# Reshaping a nanobody interface with a Xanthomonas tail assembly chaperone

Target, a tail assembly chaperone from Xanthomonas: MSIKRGQAPKKIAAPLKFAGVAEKFQLDVVFINRKPSEVDALIAEGKSVSEVILFLLDSWDTDYPLSVEGINELEDDHMGVCQGIIQGYYRARRVDLEKN

Starting nanobody: QVQLQESGGGLVQAGGSLRLSCAASGSISSDDSMGWYRQAPGKLRELVAAIISERLIDYADSVKGRFTISRDNAKNTVYLQMNSLKAEDTAVYYCNAFVGRGDVLENYWGQGTQVTVSS

A model of the two together, with the target as the first chain:
Amino acid sequence: MSIKRGQAPKKIAAPLKFAGVAEKFQLDVVFINRKPSEVDALIAEGKSVSEVILFLLDSWDTDYPLSVEGINELEDDHMGVCQGIIQGYYRARRVDLEKN
Amino acid sequence: QVQLQESGGGLVQAGGSLRLSCAASGSISSDDSMGWYRQAPGKLRELVAAIISERLIDYADSVKGRFTISRDNAKNTVYLQMNSLKAEDTAVYYCNAFVGRGDVLENYWGQGTQVTVSS
């Protein structure tokens, strides 16, 4: 089945699983499939990681508000989680060559 | 298991420069994120700079234009070049990595290296 223009998924459901020394948890998100150039533009504008995350998320399964303030609170409570969310985004949209 | 070892901290005069290194041992790939946080006495640990999945470099506003993060994938090492240092940069600097293991993102921290900026 050949791939055609317009078939890229618009949203990506991703179960993000985190493991650290003190805790393990899962954050279920729905990402908006943004073009790399759109993300790069936000970075070039000097947007914060929280602003980039807000641009990438359609929804998530936590009672933290989906806002810059809520994302910052999540990071304060679970240090490093913002890096993990962005890493999860790029992992979720990657296409890898399937091995035999 | 990934282990992170910081080096390069020390005492430096205000306006000076310092280069921090963090070497990762164990299985880490260029798709994994590495970065630096810092914690000053009596304050919460805060992000300084991170390279996220080879694509996004994030800096705290307080260090933009003065600090540069870079990564040498062949050595599995991340660097923080710190220029125009100020007294408020005095802190313990911690290396951080998020490593993908199957469907899990594993968070690792180094033991920290002290940076002291004297006036």
């Amino acid at each position: 089945m050949s791939i055609k223009r317009g078939q890229a998924p618009k949203k990506i459901a991703a179960p993000l699983k985190f493991a650290g020394v003190a805790e393990k948890f899962q954050l279920d998100v729905v990402f908006i499939n943004r073009k790399p150039s759109e993300v790069d533009a936000l970075i070039a504008e000097g947007k914060s990681v929280s602003e980039v995350i807000l641009f990438l998320l359609d929804s998530w399964d936590t009672d933290y508000p989906l806002s810059v303030e809520g994302i910052n609170e999540l990071e304060d409570d679970h240090m490093g989680v913002c890096q993990g969310i962005i890493q999860g985004y790029y992992r979720a949209r990657r296409v890898d060559l399937e091995k035999n | 298991q990934v282990q992170l070892q910081e080096s390069g901290g020390g005492l430096v005069q205000a306006g000076g420069s310092l280069r921090l290194s963090c070497a990762a041992s164990g299985s880490i790939s260029s798709d994994d994120s590495m970065g630096w946080y810092r914690q000053a006495p009596g304050k919460l640990r805060e992000l300084v700079a991170a390279i996220i999945s080879e694509r996004l470099i994030d800096y705290a506003d307080s260090v933009k234009g003065r600090f540069t993060i870079s990564r040498d994938n062949a050595k599995n090492t991340v660097y923080l070049q710190m220029n125009s240092l100020k007294a408020e940069d005095t802190a313990v600097y911690y290396c951080n990595a998020f490593v993908g293991r199957g469907d899990v993102l594993e968070n690792y921290w180094g033991q920290g290296t002290q940076v002291t900026v004297s006036s």

The site centred on a target helix carrying Gln83, Gln87 and Tyr90. The binder's CDR1 and CDR2 loops lay against it, with CDR2 also reaching target Ile43 and Val49. CDR3 touched the helix and paired with the backbone of target Lys17 and Ala19, while framework residues covered target Met79.

All structures and binding effects here were computed, and only experiments could confirm them. Numbering runs sequentially along each chain and follows no antibody scheme. Each round applied one or more swaps to the current lead, the best design up to that point, and was judged against it.

## CDR1, CDR2 and the central helix

Round 1 combined Ser33→Arg + Phe98→Trp. Ser33 in CDR1 had hydrogen-bonded to target Gln87, and Phe98 in CDR3 had rested against target Phe18, Gly80, Gln83 and Gly84. The pair was predicted to destabilize the complex. No reliable bound arrangement emerged. Crowding against the helix was plausible, but neither swap could be blamed individually.

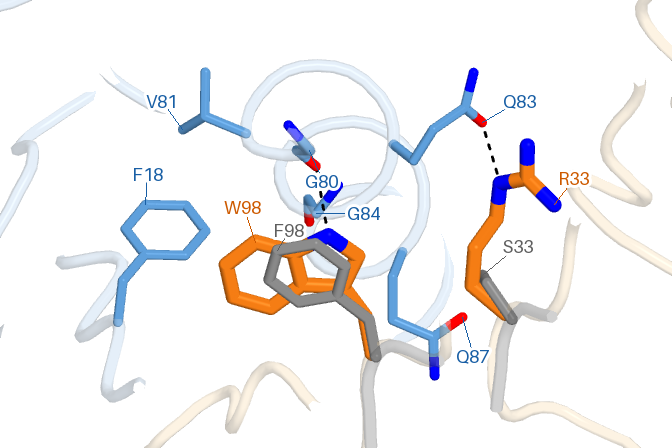
Ser33→Arg + Phe98→Trp, with old side chains in gray, new ones in orange, and target residues including Phe18, Gln83 and Gln87 in blue. Each close-up shows one of several predicted models, with close polar atoms joined by dashes; the description keeps to bonds found in a majority of the models.

Round 2 made Ser53→Tyr in CDR2, where serine had touched target Tyr90. The swap was predicted to be neutral. Tyrosine kept that contact and added a hydrogen bond to target Arg94, perhaps worth little in competition with water.

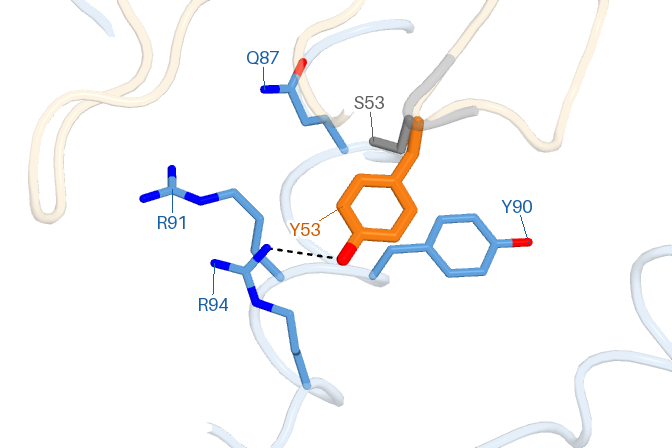
Ser53→Tyr beside target Gln87, Tyr90, Arg91 and Arg94.

Round 3 tried Asp58→Thr in CDR2, where aspartate had lain against target Val49. The result was a large predicted gain, and this design became the current lead. Threonine still touched Val49, now joined by binder Leu47. Binder Ser33 gained packing and a hydrogen bond with target Gln83, although binder Tyr37 lost its bond to target Glu75. Removing a charge from beside a hydrophobic side chain probably lowered the cost of shedding water there.

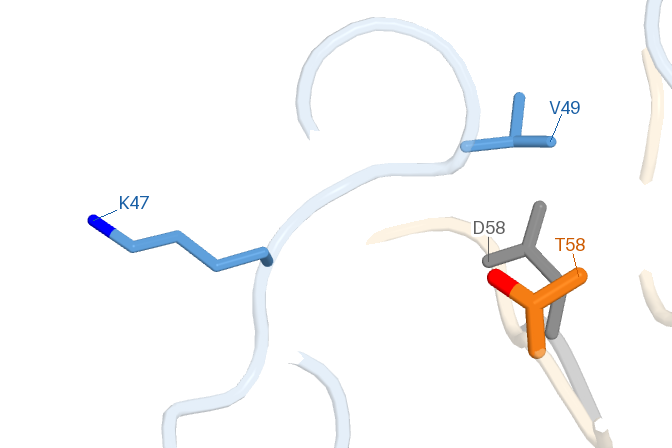
Asp58→Thr beside target Lys47 and Val49.

Round 4 tested Ser33→Arg alone, replacing a serine that now hydrogen-bonded to target Gln83 and Gln87. It was predicted to impair binding severely. The nanobody could not be placed with confidence, and a likely explanation was that arginine needed more room than the helix allowed.

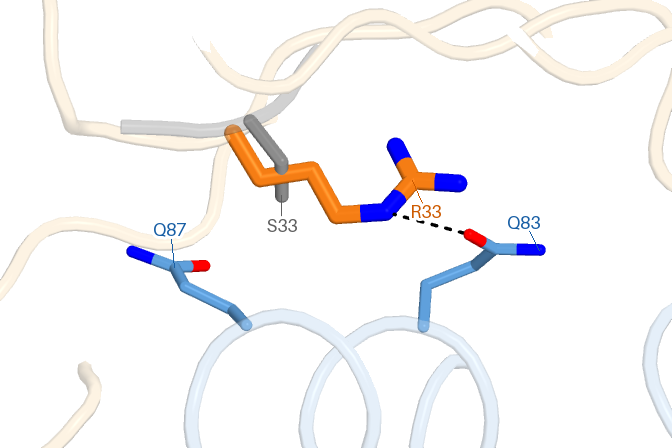
Ser33→Arg with target Gln83 and Gln87.

In round 5, Asn96→Gln lengthened a CDR3 side chain that had hydrogen-bonded to target Gln83. The variant was expected to be a weaker binder. Glutamine only grazed Gln83, binder Ser33 lost its hold on that residue, and binder Leu47 left target Val49. The extra methylene probably carried the amide past its bonding position.

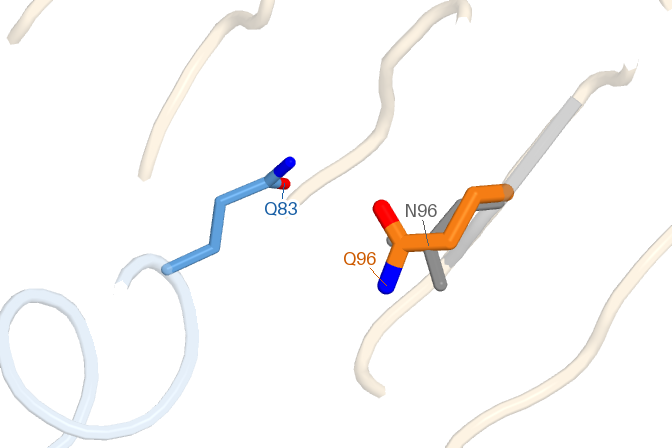
Asn96→Gln next to target Gln83.

## The strand edge and the hydrophobic patch

Round 6 introduced Leu105→Gln in CDR3. Leucine had paired its backbone with target Lys17 and Ala19 and contacted target Phe18, Gly84, Gln87 and Arg91. Predicted binding was essentially unchanged, and leucine stayed. Glutamine preserved the pairing and most of the packing, adding hydrogen bonds to Gln87 and the Gly84 backbone. These may have just repaid the cost of burying a polar group.

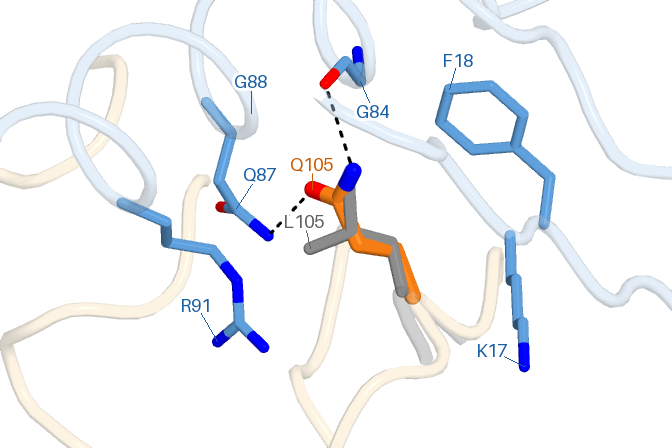
Leu105→Gln among target Lys17, Phe18, Gly84, Gln87 and Arg91.

Round 7 made Ile57→Val at a CDR2 position that had only brushed target Ile43. It was predicted to be neutral. Valine was equally peripheral, so the missing methyl group had presumably contributed little.

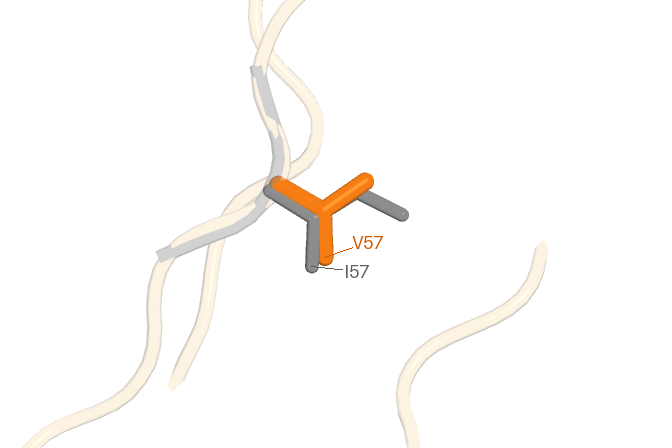
Ile57→Val, with no target residue near enough to be drawn.

Round 8 tried Ser33→Tyr, replacing the serine bonded to target Gln83 and Gln87. A large predicted loss followed. The ring lay against both glutamines and the backbone bond to Gln87 survived, but the side-chain hydrogen bonds vanished, as did the bond from binder Tyr37 to Gln83. Together with the arginine result, this suggested a tight space suited to a small polar residue.

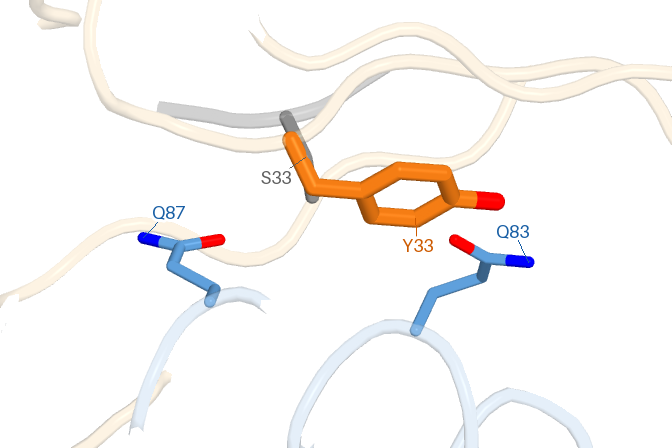
Ser33→Tyr with target Gln83 and Gln87.

Round 9 combined Leu56→Phe + Gly100→Thr. Leu56 in CDR2 had touched target Ile43 and Tyr90, while Gly100 in CDR3 had scarcely reached target Gln87 and Arg91. The pair was predicted to stabilize the complex, and both swaps entered the current lead. Phenylalanine spread across target Val39, Ile43, Val49, Val52, Ile86 and Tyr90, while binder Thr58 lost contact with Val49. Thr100 hydrogen-bonded to Gln87. Better filling of the hydrophobic patch, the new bond, or both could have been responsible.

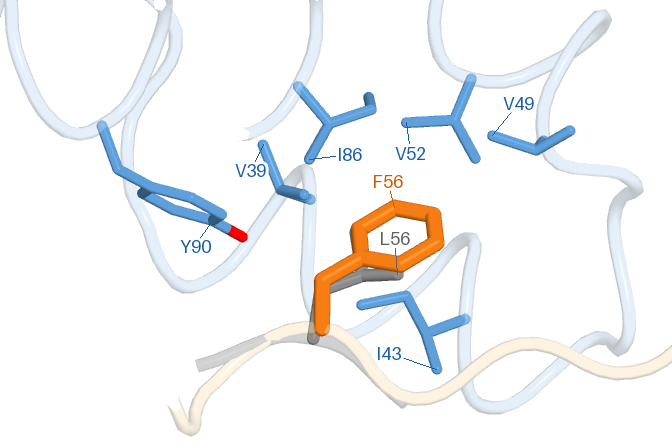
Leu56→Phe among target Val39, Ile43, Val49, Val52, Ile86 and Tyr90.

Round 10 made Val104→Phe + Leu105→Phe in CDR3. Val104 had touched target Lys17, and Leu105 in this lead had rested on target Phe18 and Gln87. The combination was predicted to be strongly deleterious. Backbone pairing persisted and the rings reached further, Phe104 to target Lys24 and Phe105 to target Leu16, Gly88 and Arg91. However, binder Ser33, Tyr37 and Leu44 lost packing elsewhere. The added bulk may have shifted the nanobody, though neither ring's effect was isolated.

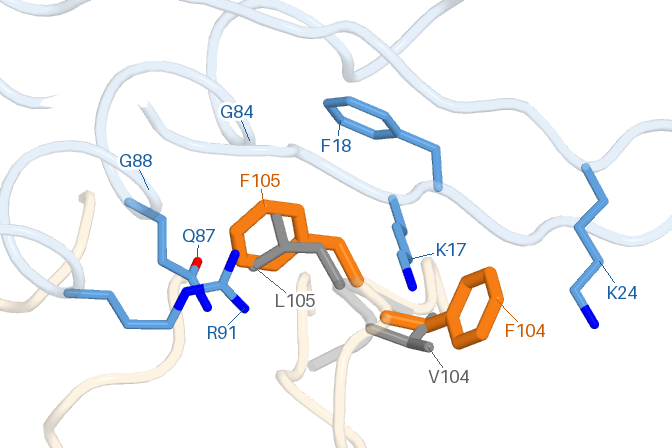
Val104→Phe + Leu105→Phe near target Lys17, Phe18, Lys24, Gln87 and Arg91.

Round 11 tested Leu105→Ile, changing the shape of the side chain on target Phe18 and Gln87. It was predicted to impair binding. Isoleucine retained the backbone pairing and Phe18 but lost Gln87. Branching next to the backbone probably kept it from reaching the helix as leucine and glutamine had.

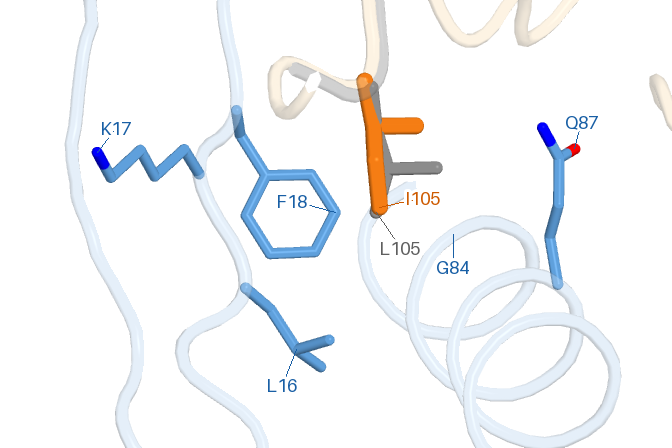
Leu105→Ile with target Leu16, Lys17, Phe18, Gly84 and Gln87.

In round 12, Ile52→Phe enlarged a CDR2 residue lying on target Gln83, Ile86 and Gln87. The predicted effect was neutral, and isoleucine was retained. The ring kept Gln83 and Ile86 but not Gln87. Binder Asp32 gained a bond to Gln87, while binder Ser53 and Arg55 left target Tyr90, so gains and losses may have cancelled.

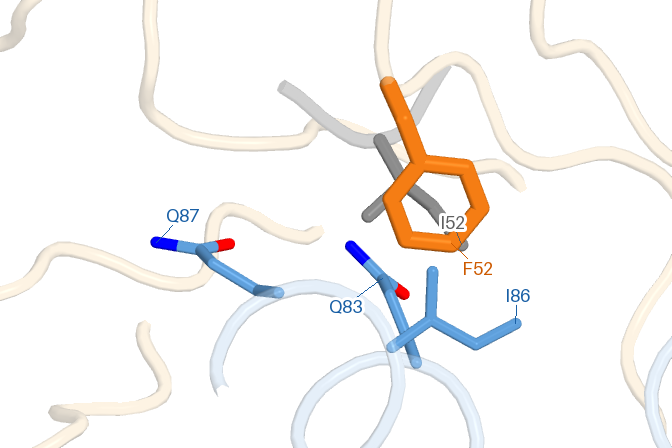
Binder Ile52→Phe beside target Gln83, Ile86 and Gln87.

Round 13 made Phe56→Ile, replacing the ring that spanned the target's hydrophobic patch. The variant was expected to be a weaker binder. Isoleucine touched target Val39, Ile43 and Tyr90 but no longer Val49, Val52 or Ile86. This supported a role for the ring's broad coverage, without settling what Thr100 had added.

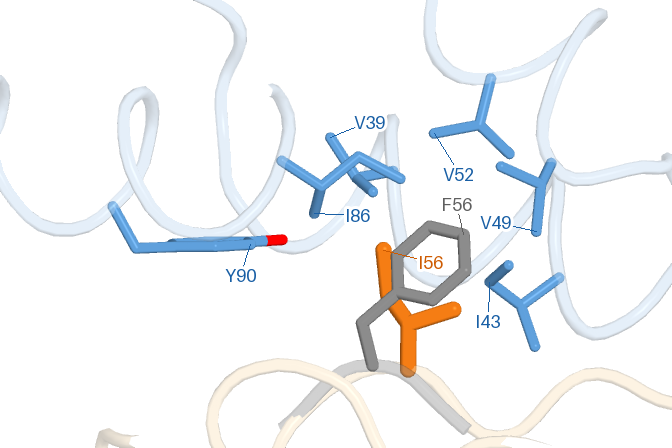
Phe56→Ile among target Val39, Ile43, Val49, Val52, Ile86 and Tyr90.

Round 14 repeated Ile57→Val, now next to binder Phe56, with isoleucine still at the fringe of target Ile43. No appreciable change in binding was predicted. Valine's contact was just as marginal, consistent with a side chain largely outside the interface.

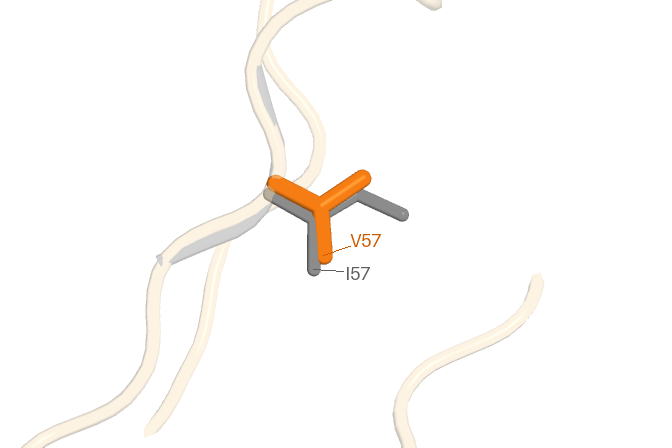
Ile57→Val, with no target residue within drawing distance.

## CDR3 and its neighbours along the helix

Round 15 tried Leu105→Val, shortening the side chain that bridged target Phe18 and Gln87. It was predicted to destabilize the complex markedly. The backbone bonds to target Lys17 and Ala19 remained, but the side-chain packing was gone. Reach appeared to matter, since isoleucine had lost Gln87 and valine, which fared worse, lost Phe18 too.

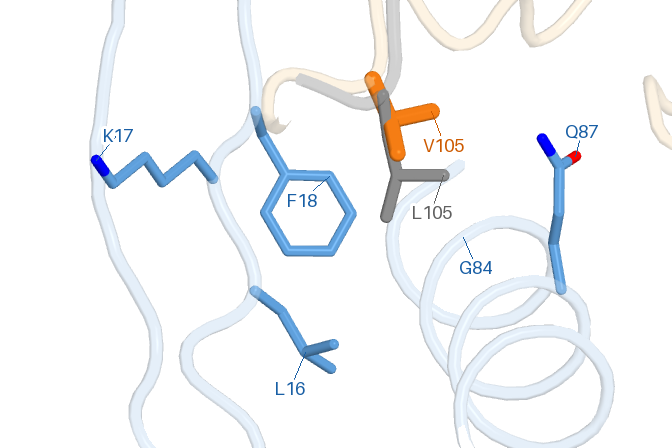
Leu105→Val with target Leu16, Lys17, Phe18, Gly84 and Gln87.

Round 16 introduced Phe98→Ile. The ring had contacted target Phe18, Gly80, Gln83 and Gly84, with a backbone hydrogen bond to target Gln87. The swap was predicted to improve binding and joined the current lead. Isoleucine gave up Phe18 and Gly84, kept the rest, and settled against Gln87. Binder Tyr37 gained hydrogen bonds to target Glu75 and the Gly80 backbone, and binder Asp32 bonded to Gln87. A more compact hydrophobic residue may have let these polar groups seat better.

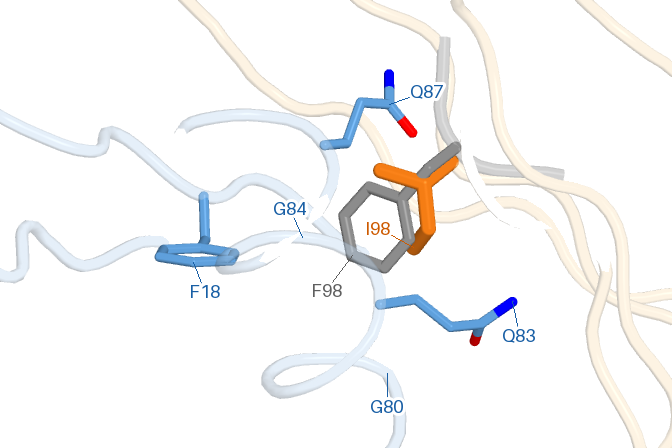
Phe98→Ile among target Phe18, Gly80, Gln83, Gly84 and Gln87.

Round 17 made Ile98→Leu, replacing the side chain on target Gly80, Gln83 and Gln87 with its isomer. This brought a predicted loss. Leucine traded Gly80 for target Gly84 and kept the other contacts. That small difference did not clearly explain the result, though isoleucine's branching may have fitted the helix better.

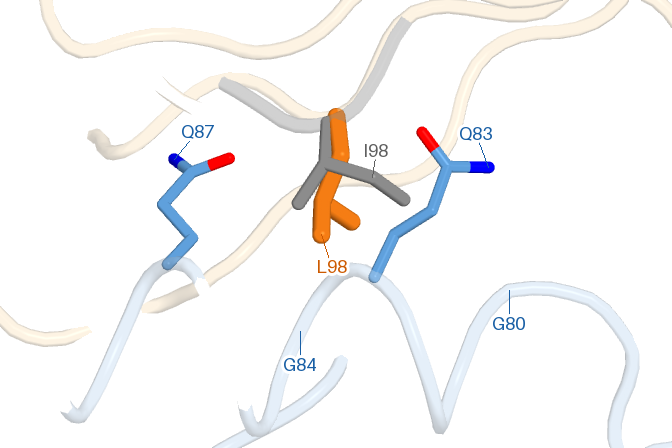
Ile98→Leu beside target Gly80, Gln83, Gly84 and Gln87.

Round 18 combined Ser53→Trp + Ile98→Ser. Ser53 had touched target Tyr90, and Ile98 had covered target Gly80, Gln83 and Gln87. The design was expected to be a much weaker binder. Tryptophan contacted target Gln87, Tyr90, Arg91 and Arg94, whereas Ser98 kept only the backbone bond to Gln87. Lost packing at position 98 was a plausible cause, but a penalty from tryptophan could not be excluded.

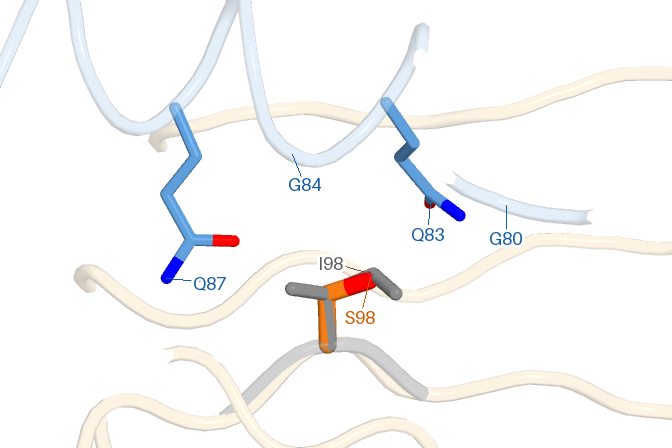
Ile98→Ser beside target Gly80, Gln83, Gly84 and Gln87.

Round 19 applied Ser33→Arg to the current lead, where serine bonded to target Gln83 and, through its backbone, to target Gln87. It was predicted to be strongly deleterious. Again no trustworthy bound structure emerged, suggesting that the intervening swaps had made no room for arginine.

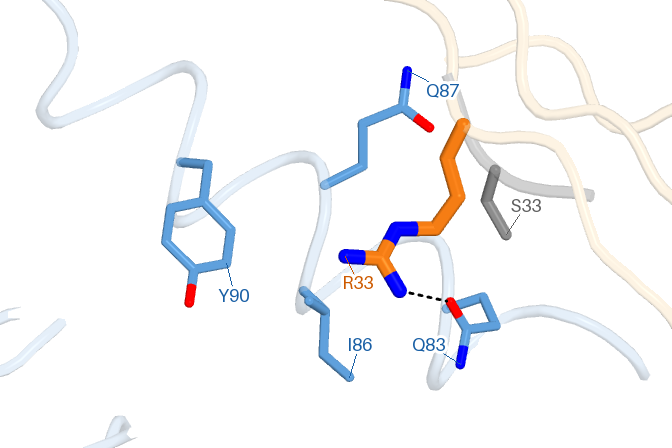
Ser33→Arg near target Gln83, Ile86, Gln87 and Tyr90.

## The interface as a whole

The best design came from round 16 and carried Leu56→Phe + Asp58→Thr + Phe98→Ile + Gly100→Thr. It was expected to be a much stronger binder than the starting nanobody, and its interface was modelled with confidence.

Final nanobody: QVQLQESGGGLVQAGGSLRLSCAASGSISSDDSMGWYRQAPGKLRELVAAIISERFITYADSVKGRFTISRDNAKNTVYLQMNSLKAEDTAVYYCNAIVTRGDVLENYWGQGTQVTVSS

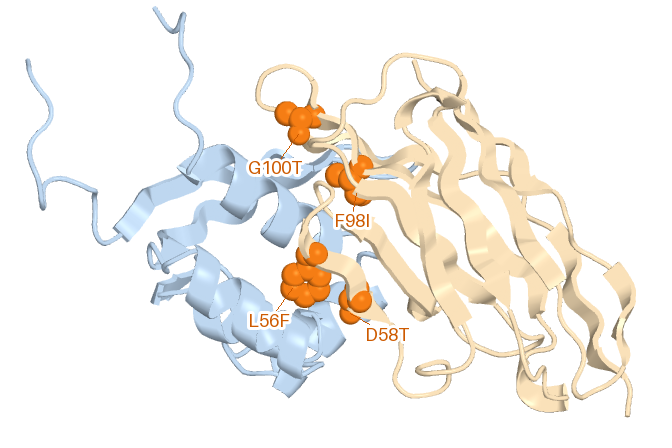
The final complex, with the target in pale blue, the binder in pale orange and the side chains that differ from the start as orange spheres.

At the target's hydrophobic patch around Ile43, Val49, Val52 and Ile86, the predictions favored uncharged threonine over aspartate at binder position 58, and a broad phenylalanine ring at 56 over isoleucine.

Along the helix, they favored a close fit around target Gln83 and Gln87, with a small hydrogen-bonding serine at binder position 33, asparagine at 96 and a compact, hydrophobic isoleucine at 98. Binder Thr100 joined this network, though its separate value was untested. At the strand edge, they favored backbone pairing with target Lys17 and Ala19 together with a side chain at binder position 105, leucine or equally glutamine, that reached both target Phe18 and Gln87.

The predictions argued against bulk at binder position 33, a longer amide at 96, leucine at 98, branching next to the backbone at 105, and paired aromatic rings at 104 and 105. The single swaps at 52, 53 and 57 made little difference. Extra contacts alone did not ensure a predicted gain, and shape and polarity suited to each part of the site appeared to matter more.